The target was a bacterial Xcc1710-like domain-containing protein, possibly a single domain of it, with the sequence: MLHQQSTPNVNTIRAIEPGRIKINDQFYDNSLLVTAEIIDNNWIVNKPEELTVEIIEELLNHQPEIIIIGSGLKHHFLDPMLTLTATQQGIGIEIMTTEAACHTYNILIGEDRDVLAALII

The starting binder was a nanobody (VHH) of 119 residues: QVQLVESGGGLVQAGGSLRLSCAASGITSSIAIMGWYRQAPGKERELVAGIILRGDSAYYADSVKGRFTISRDNAKNTVYLQMNSLKPEDTAVYYCAALGRRSGQNYYWGQGTQVTVSS

In silico complex, binder last:
């Protein structure tokens, strides 16, 4: 019996540990993007202070309904001007700790929402 | 190195209008977004309006929608805030801000211009 009911065909975060997260059957220890369909483990952002308008635009190219940014271990505030490109497209964007982002991602995926999680590890 | 110079503030009666200008100079080719913040006494600075320079898409805070219009001069890195139907609640120091596309979160700020709306 699995710890969590398997949901076929969607990426699900299974464990959160110091310095790494488990998605499906694999651990990742670098910052990454995850959606129901893709895992991109080459995301170059290591601190929330590194977020730029250009980086936000790259997340928007995935055309999600909602972007959840995991800021690592500590809270980080995003000034509204930094995220205007998301706001103008009607795409939700939220920042929270990476642990909270993982939980929020799983909830939204379970509700069949089109979510992109951008997770700083 | 970007410098922002605001102009157009002043004293106006409720229901009146003002037009703020913000001219950007220096190394301006990397600016992606310009906008206006305001700060009233005892309140935190808030974003009032923003414009994404690629494509001229505009954002407005709910408190000013329908009354304020942000625009820019296509030939210059100058943005304008047309403020109509002004209310005493609009009284604040208005700051121009600019954000580079790749500059992280290091905003450029003007020195601010006072807008006072009397009853």
């Amino acid at each position: 019996m699995l710890h969590q009911q398997s949901t076929p065909n969607v990426n699900t975060i299974r464990a959160i540990e110091p310095g790494r997260i488990k998605i499906n059957d694999q651990f990742y220890d670098n910052s990454l993007l995850v959606t129901a369909e893709i895992i991109d483990n080459n995301w170059i952002v290591n601190k929330p202070e590194e977020l730029t308008v250009e980086i936000i635009e790259e997340l928007l190219n995935h055309q999600p309904e909602i972007i959840i940014i995991g800021s690592g271990l500590k809270h980080h505030f995003l000034d509204p001007m930094l995220t205007l490109t998301a706001t103008q497209q009607g795409i939700g964007i939220e920042i929270m700790t990476t642990e909270a982002a993982c939980h929020t991602y799983n909830i939204l995926i379970g509700e069949d929402r089109d979510v992109l999680a951008a997770l700083i590890i | 190195q970007v410098q922002l110079v605001e102009s157009g503030g002043g004293l106006v009666q409720a229901g009146g209008s003002l037009r703020l200008s913000c001219a950007a100079s220096g190394i301006t080719s990397s600016i992606a977004i310009m906008g206006w913040y305001r700060q009233a006494p005892g309140k935190e600075r808030e974003l009032v309006a923003g414009i994404i320079l690629r494509g001229d898409s505009a954002y407005y805070a709910d408190s000013v929608k329908g009354r304020f219009t942000i625009s820019r001069d296509n030939a210059k890195n100058t943005v304008y805030l047309q403020m109509n139907s002004l209310k005493p609640e609009d009284t604040a120091v208005y700051y121009c801000a600019a954000l580079g596309r790749r500059s992280g979160q290091n905003y450029y700020w003007g020195q601010g211009t006072q807008v006072t709306v009397s009853s």

Residues are numbered sequentially along each chain, without an antibody numbering scheme. All complexes were modeled, and the binding outcomes drawn from them are predictions, not measurements.

The site on the target combined a hydrophobic, helical patch (V53, P80, M81, L82 and L84) with a polar rim that included E49, E54, E57, H76, D79, T85, T87 and Q88. The starting nanobody covered the patch with I33 from CDR1, I52 and Y59 from CDR2, A97, L99 and Y107 from CDR3, and the framework residues Y37 and L47. Its R101 and R102 met the glutamates of the rim, while Y37, Q105 and Y107 supplied hydrogen bonds. Each mutant was built on, and compared with, the reference, meaning the best design up to that point.

Taken on its own, I33F in CDR1 appeared to disfavor predicted binding strongly. The isoleucine had rested against target V53, M81 and L84, whereas the phenylalanine kept only M81. Binder A97 and L99 also lost M81, and Y59 lost target T87, suggesting that the rigid ring fitted poorly and displaced its neighbors.

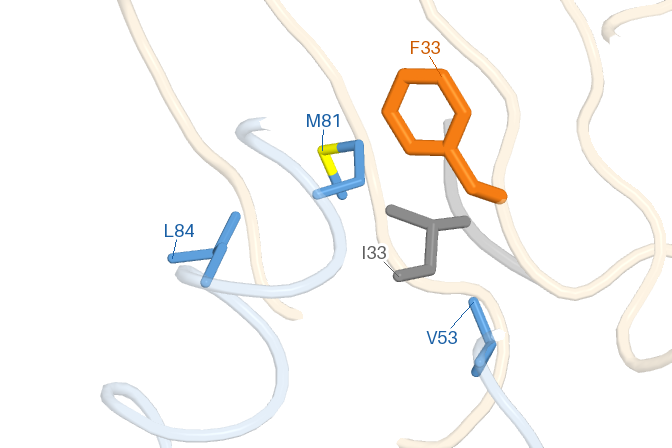
I33F is shown with the old side chain in gray, the new one in orange, and target V53, M81 and L84 in blue. Only one of the repeated predictions is pictured each time, with dashes for its possible hydrogen bonds; the discussion ignores those that don't recur across predictions.

With I33L and the CDR2 substitution G50V, the modeled association seemed to deteriorate sharply. Binder G50 had only grazed target L84, next to the surface covered by I33. The mutant could not be placed reliably on the target, so its contacts were unknown. Either the reshaped side chain at 33 or the added bulk at 50 could have been responsible.

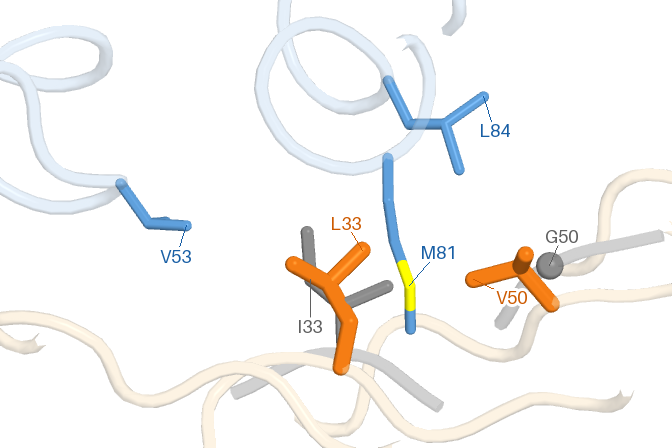
I33L and G50V are shown with target V53, M81 and L84.

Binding with A97S in CDR3 was predicted to hold. The alanine had lain against target M81, and the serine only brushed it. A small polar group seemed tolerable here but brought no advantage, and the reference was retained.

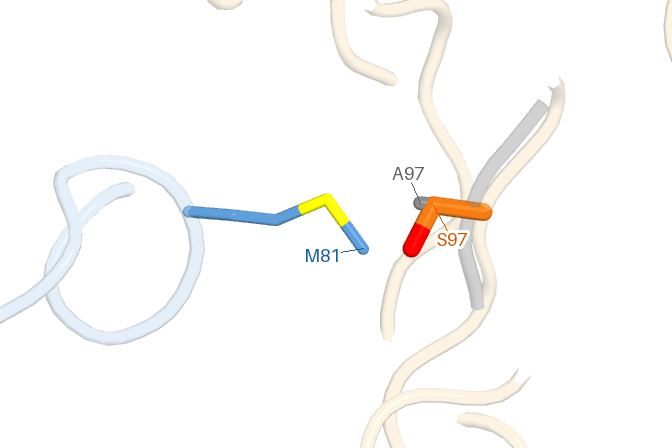
A97S is shown with target M81.

As a single change, I33K appeared to disfavor predicted binding severely, and no dependable binding geometry emerged. The isoleucine had faced target V53, M81 and L84, none of which offers a partner for a charge. The cost of burying a lysine there was a plausible explanation.

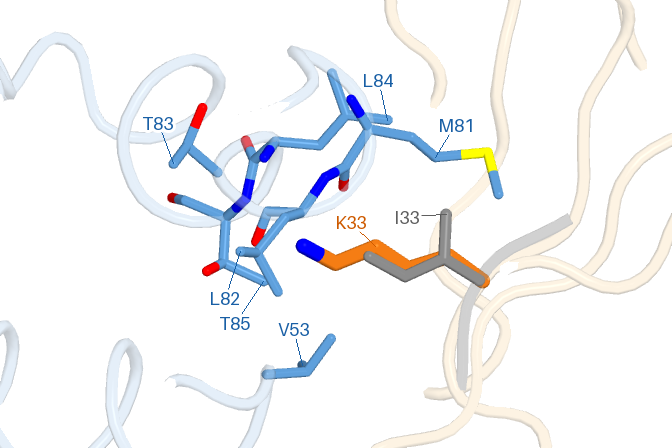
I33K, laid onto the earlier design's pose, is shown with target V53 and M81 through T85.

With M34I in CDR1 and I52N in CDR2, the computed association seemed to deteriorate. Binder position 34 remained marginal to target M81. At position 52, nonpolar contact with target L84, T85 and Q88 gave way to a hydrogen bond to T85. Binder A97 and L99 also lost M81, and Y107 lost its bond to the target L82 backbone. The new bond probably did not repay the lost packing, although the substitutions were not tested separately.

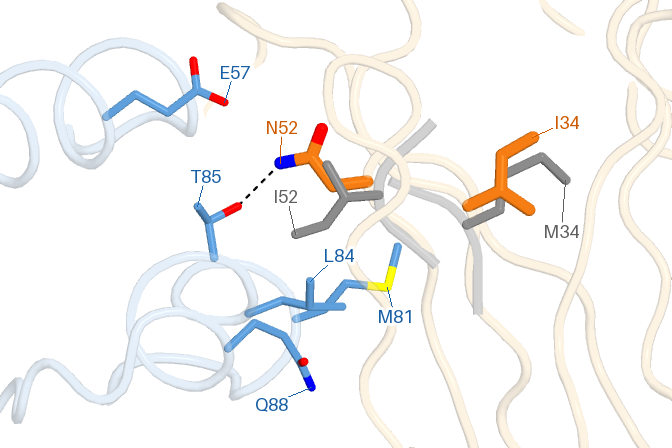
I52N and M34I are shown with target E57, M81, L84, T85 and Q88.

Binding with I33V was predicted to worsen. Valine, one carbon smaller than isoleucine, kept target M81 but no longer reached V53 or L84. Binder Y59 lost target T87, and Q105 lost its hydrogen bond to target H76. Since larger, smaller and charged replacements had all fared worse, position 33 seemed to need the particular size and shape of isoleucine.

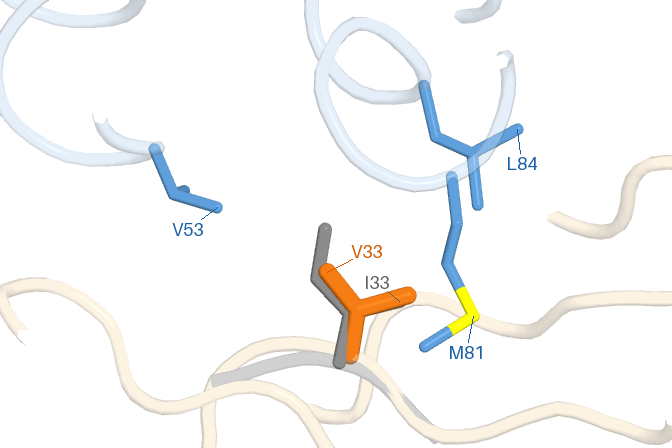
I33V is shown with target V53, M81 and L84.

Taken alone, Y107L in CDR3 appeared to favor predicted binding, and this mutant became the reference. The tyrosine had contacted target D79 and M81 and hydrogen-bonded to D79 and the L82 backbone. The leucine simply lay against D79. Elsewhere, binder L47 gained target L84 and Q105 bonded to the D79 backbone, while I33, Y59 and A97 lost target V53, T87 and M81, respectively. The smaller side chain may have let the nanobody settle differently, but the contacts did not clearly explain the gain.

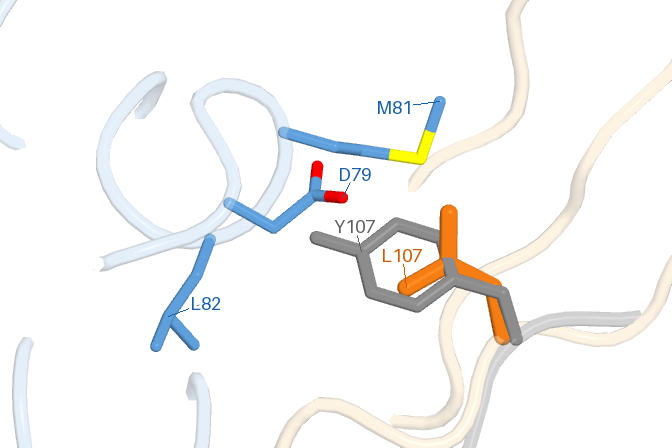
Y107L is shown with target D79, M81 and L82.

With G100M and G104Y, both in CDR3, the modeled association seemed to deteriorate. The methionine, like the glycine before it, scarcely reached target V53. The tyrosine turned glancing contact with target E49, L51 and T52 into firmer contact with E50 and T52. However, binder R101 no longer nestled against target E54, and Q105 and L107 both lost their contacts with D79. Replacing two flexible glycines with bulky residues may have distorted the loop.

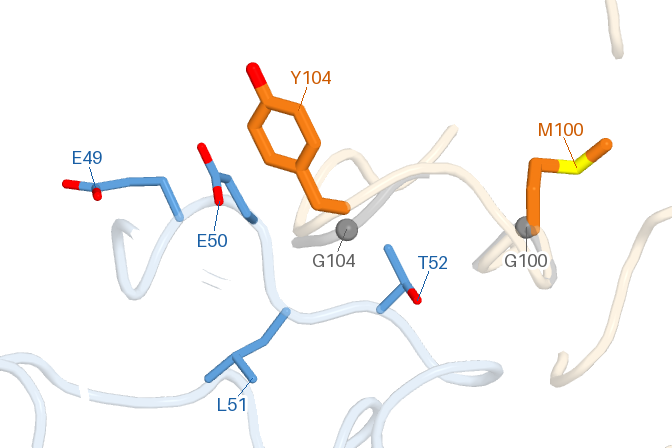
G104Y and G100M are shown with target E49, E50, L51 and T52.

Binding with S57W in CDR2 and G104S in CDR3 was predicted to improve, and both substitutions entered the reference. Binder S57 had met only target Q88, whereas the broad tryptophan ring covered T87 as well. S104 stayed in light contact with target E49 through T52, and binder Q105 lost its bond to the target D79 backbone. The added coverage by tryptophan was the likelier source of the gain, though no mutant isolated it.

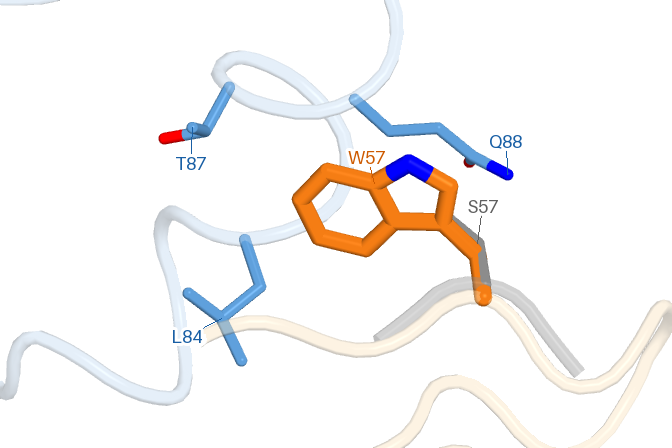
S57W is shown with target L84, T87 and Q88.

On its own, L99F in CDR3 appeared to disfavor predicted binding. The phenylalanine kept the leucine's contacts with target V53, M81 and L82 and added D79. Binder I33 regained target V53, but L47 lost L84. Wider contact was thus no guarantee of a better fit, perhaps because the ring crowded an already filled patch.

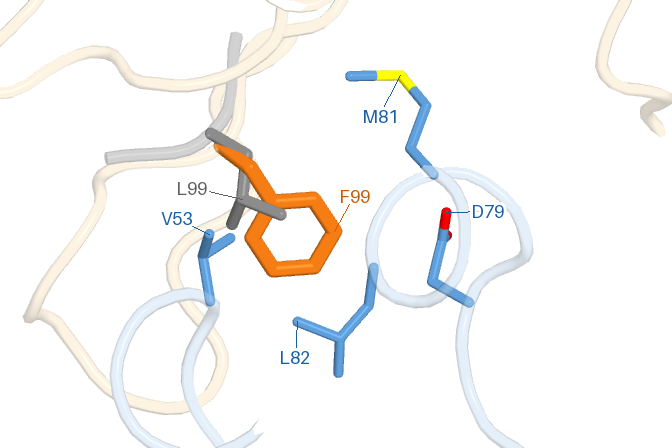
L99F is shown with target V53, D79, M81 and L82.

With Y59I in CDR2, the computed association seemed to deteriorate. The tyrosine had leaned on target L84, and the isoleucine reached both L84 and T87, while binder L47 again lost L84. A flat ring may have suited this edge better than a branched chain, although the contacts did not settle the question.

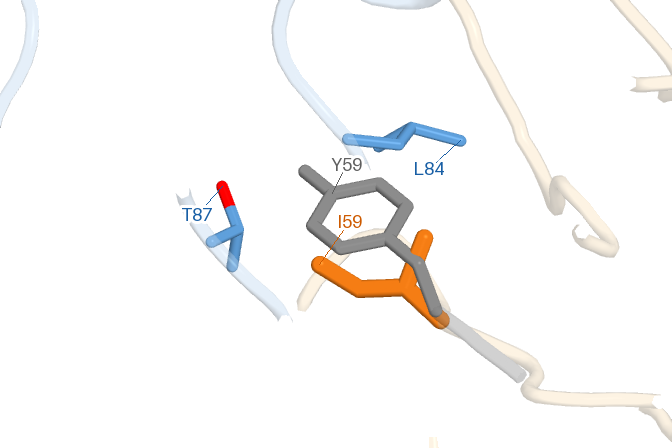
Y59I is shown with target L84 and T87.

Binding with G55N in CDR2 was predicted to hold. The glycine had made no consistent contact, and the asparagine only skimmed target Q88. Binder R54 formed a new salt bridge to target E57, but such peripheral pairs often contribute little because water competes for them. The substitution was not carried forward.

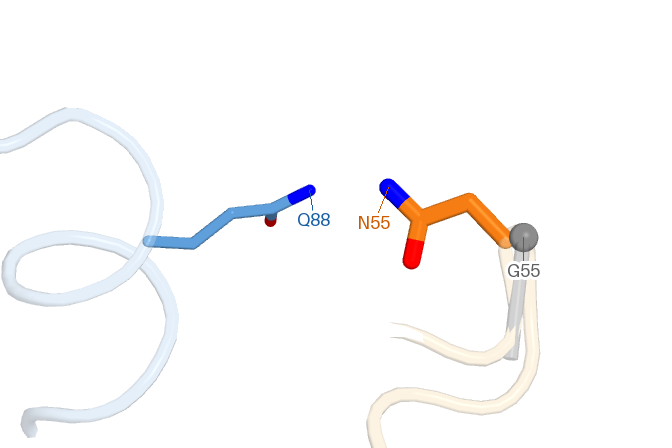
G55N is shown with target Q88.

Taken by itself, S103G in CDR3 appeared to favor predicted binding, and it joined the reference. The serine had grazed target L51 and T52, and the glycine only T52. The gains lay elsewhere: binder Q105 formed hydrogen bonds to the backbone of target E49 and L51, and Y37 closed against target D79. The backbone freedom of glycine probably helped the loop position Q105.

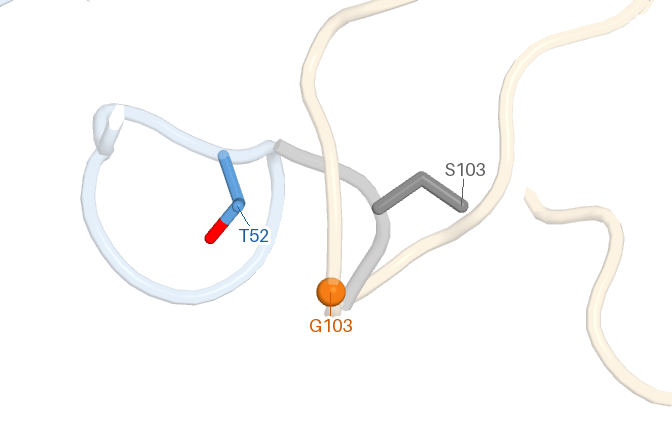
S103G is shown with target T52.

With R102I in CDR3, the modeled association seemed to deteriorate. Both side chains lay against target E54, but only arginine could form a salt bridge with it. No other contact changed, which pointed to the value of a positive charge at this acidic edge.

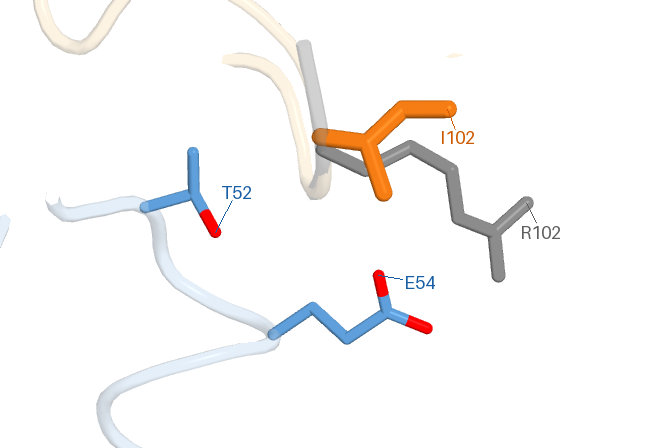
R102I is shown with target T52 and E54.

Binding with A97P was predicted to worsen. Alanine and proline alike made only slight contact with target M81. Binder I33 gained target V53 and Q105 gained side-chain contact with L51, while L107 lost D79. Since serine had been tolerated here, the likely cause was proline's constraint on the backbone at the base of CDR3.

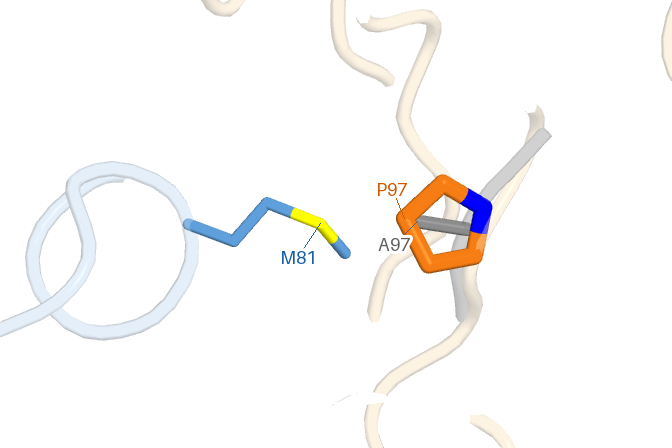
A97P is shown with target M81.

Considered alone, Q105W in CDR3 appeared to disfavor predicted binding strongly. The glutamine had hydrogen-bonded to target H76 and to the backbone of P48, E49 and L51, while touching E49 and L82. The tryptophan lay against target E49, H76, F77 and L78 but kept none of those bonds, and binder Y37 lost its packing against target D79. Added surface apparently could not replace a well-matched polar network.

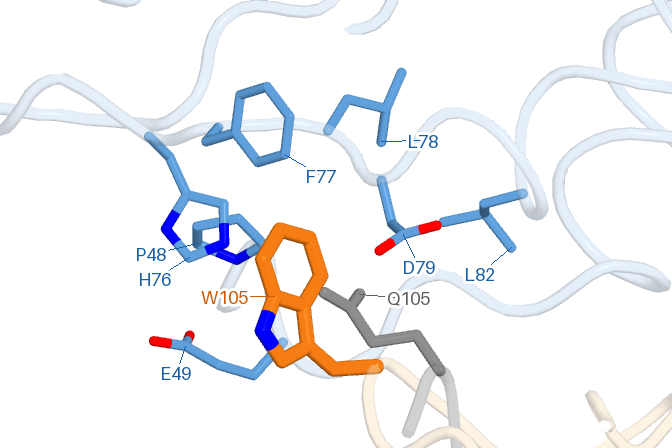
Q105W is shown with target P48, E49, H76 through D79, and L82.

The best design overall carried S57W, S103G, G104S and Y107L. Its interface was modeled with confidence, and it was predicted to bind far better than the starting nanobody. Its sequence was: QVQLVESGGGLVQAGGSLRLSCAASGITSSIAIMGWYRQAPGKERELVAGIILRGDWAYYADSVKGRFTISRDNAKNTVYLQMNSLKPEDTAVYYCAALGRRGSQNLYWGQGTQVTVSS

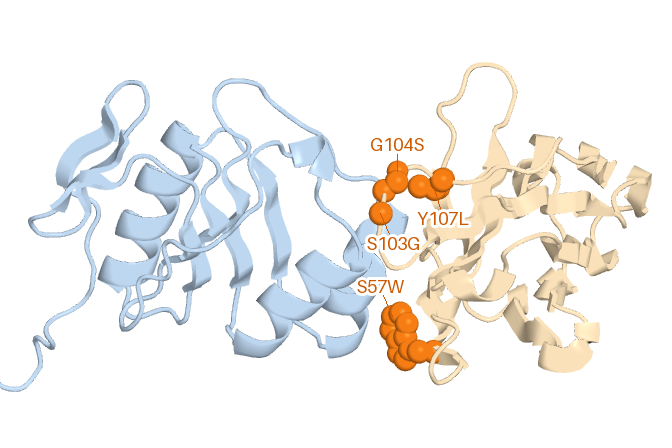
The whole final complex is shown with the target in pale blue, the binder in pale orange, and side chains that differ from the start as orange spheres.

For this target, the predictions favored close-fitting aliphatic side chains over the patch formed by V53, M81, L82 and L84, namely isoleucine at binder position 33 and leucine at 99. Leucine was also preferred to tyrosine at 107, beside target D79 and M81. Framework Y37 and L47 completed this surface but were never varied. Along target L84 to Q88, the favored binder residues were I52 and the aromatic W57 and Y59, although the evidence for 52 and 57 came from double mutants.

At the polar rim, the predictions favored glutamine at binder position 105, bonding to the target backbone and H76, and arginine at 102, paired with target E54. Binder R101, also never varied, bridged to target E54 and E57. Small residues suited binder positions 100, 103 and 104, particularly glycine at 103. The changes to avoid were charge or altered size at 33, a ring at 99, proline at 97, added bulk in the CDR3 turn, and the exchange of the polar anchors at 102 and 105 for hydrophobic surface.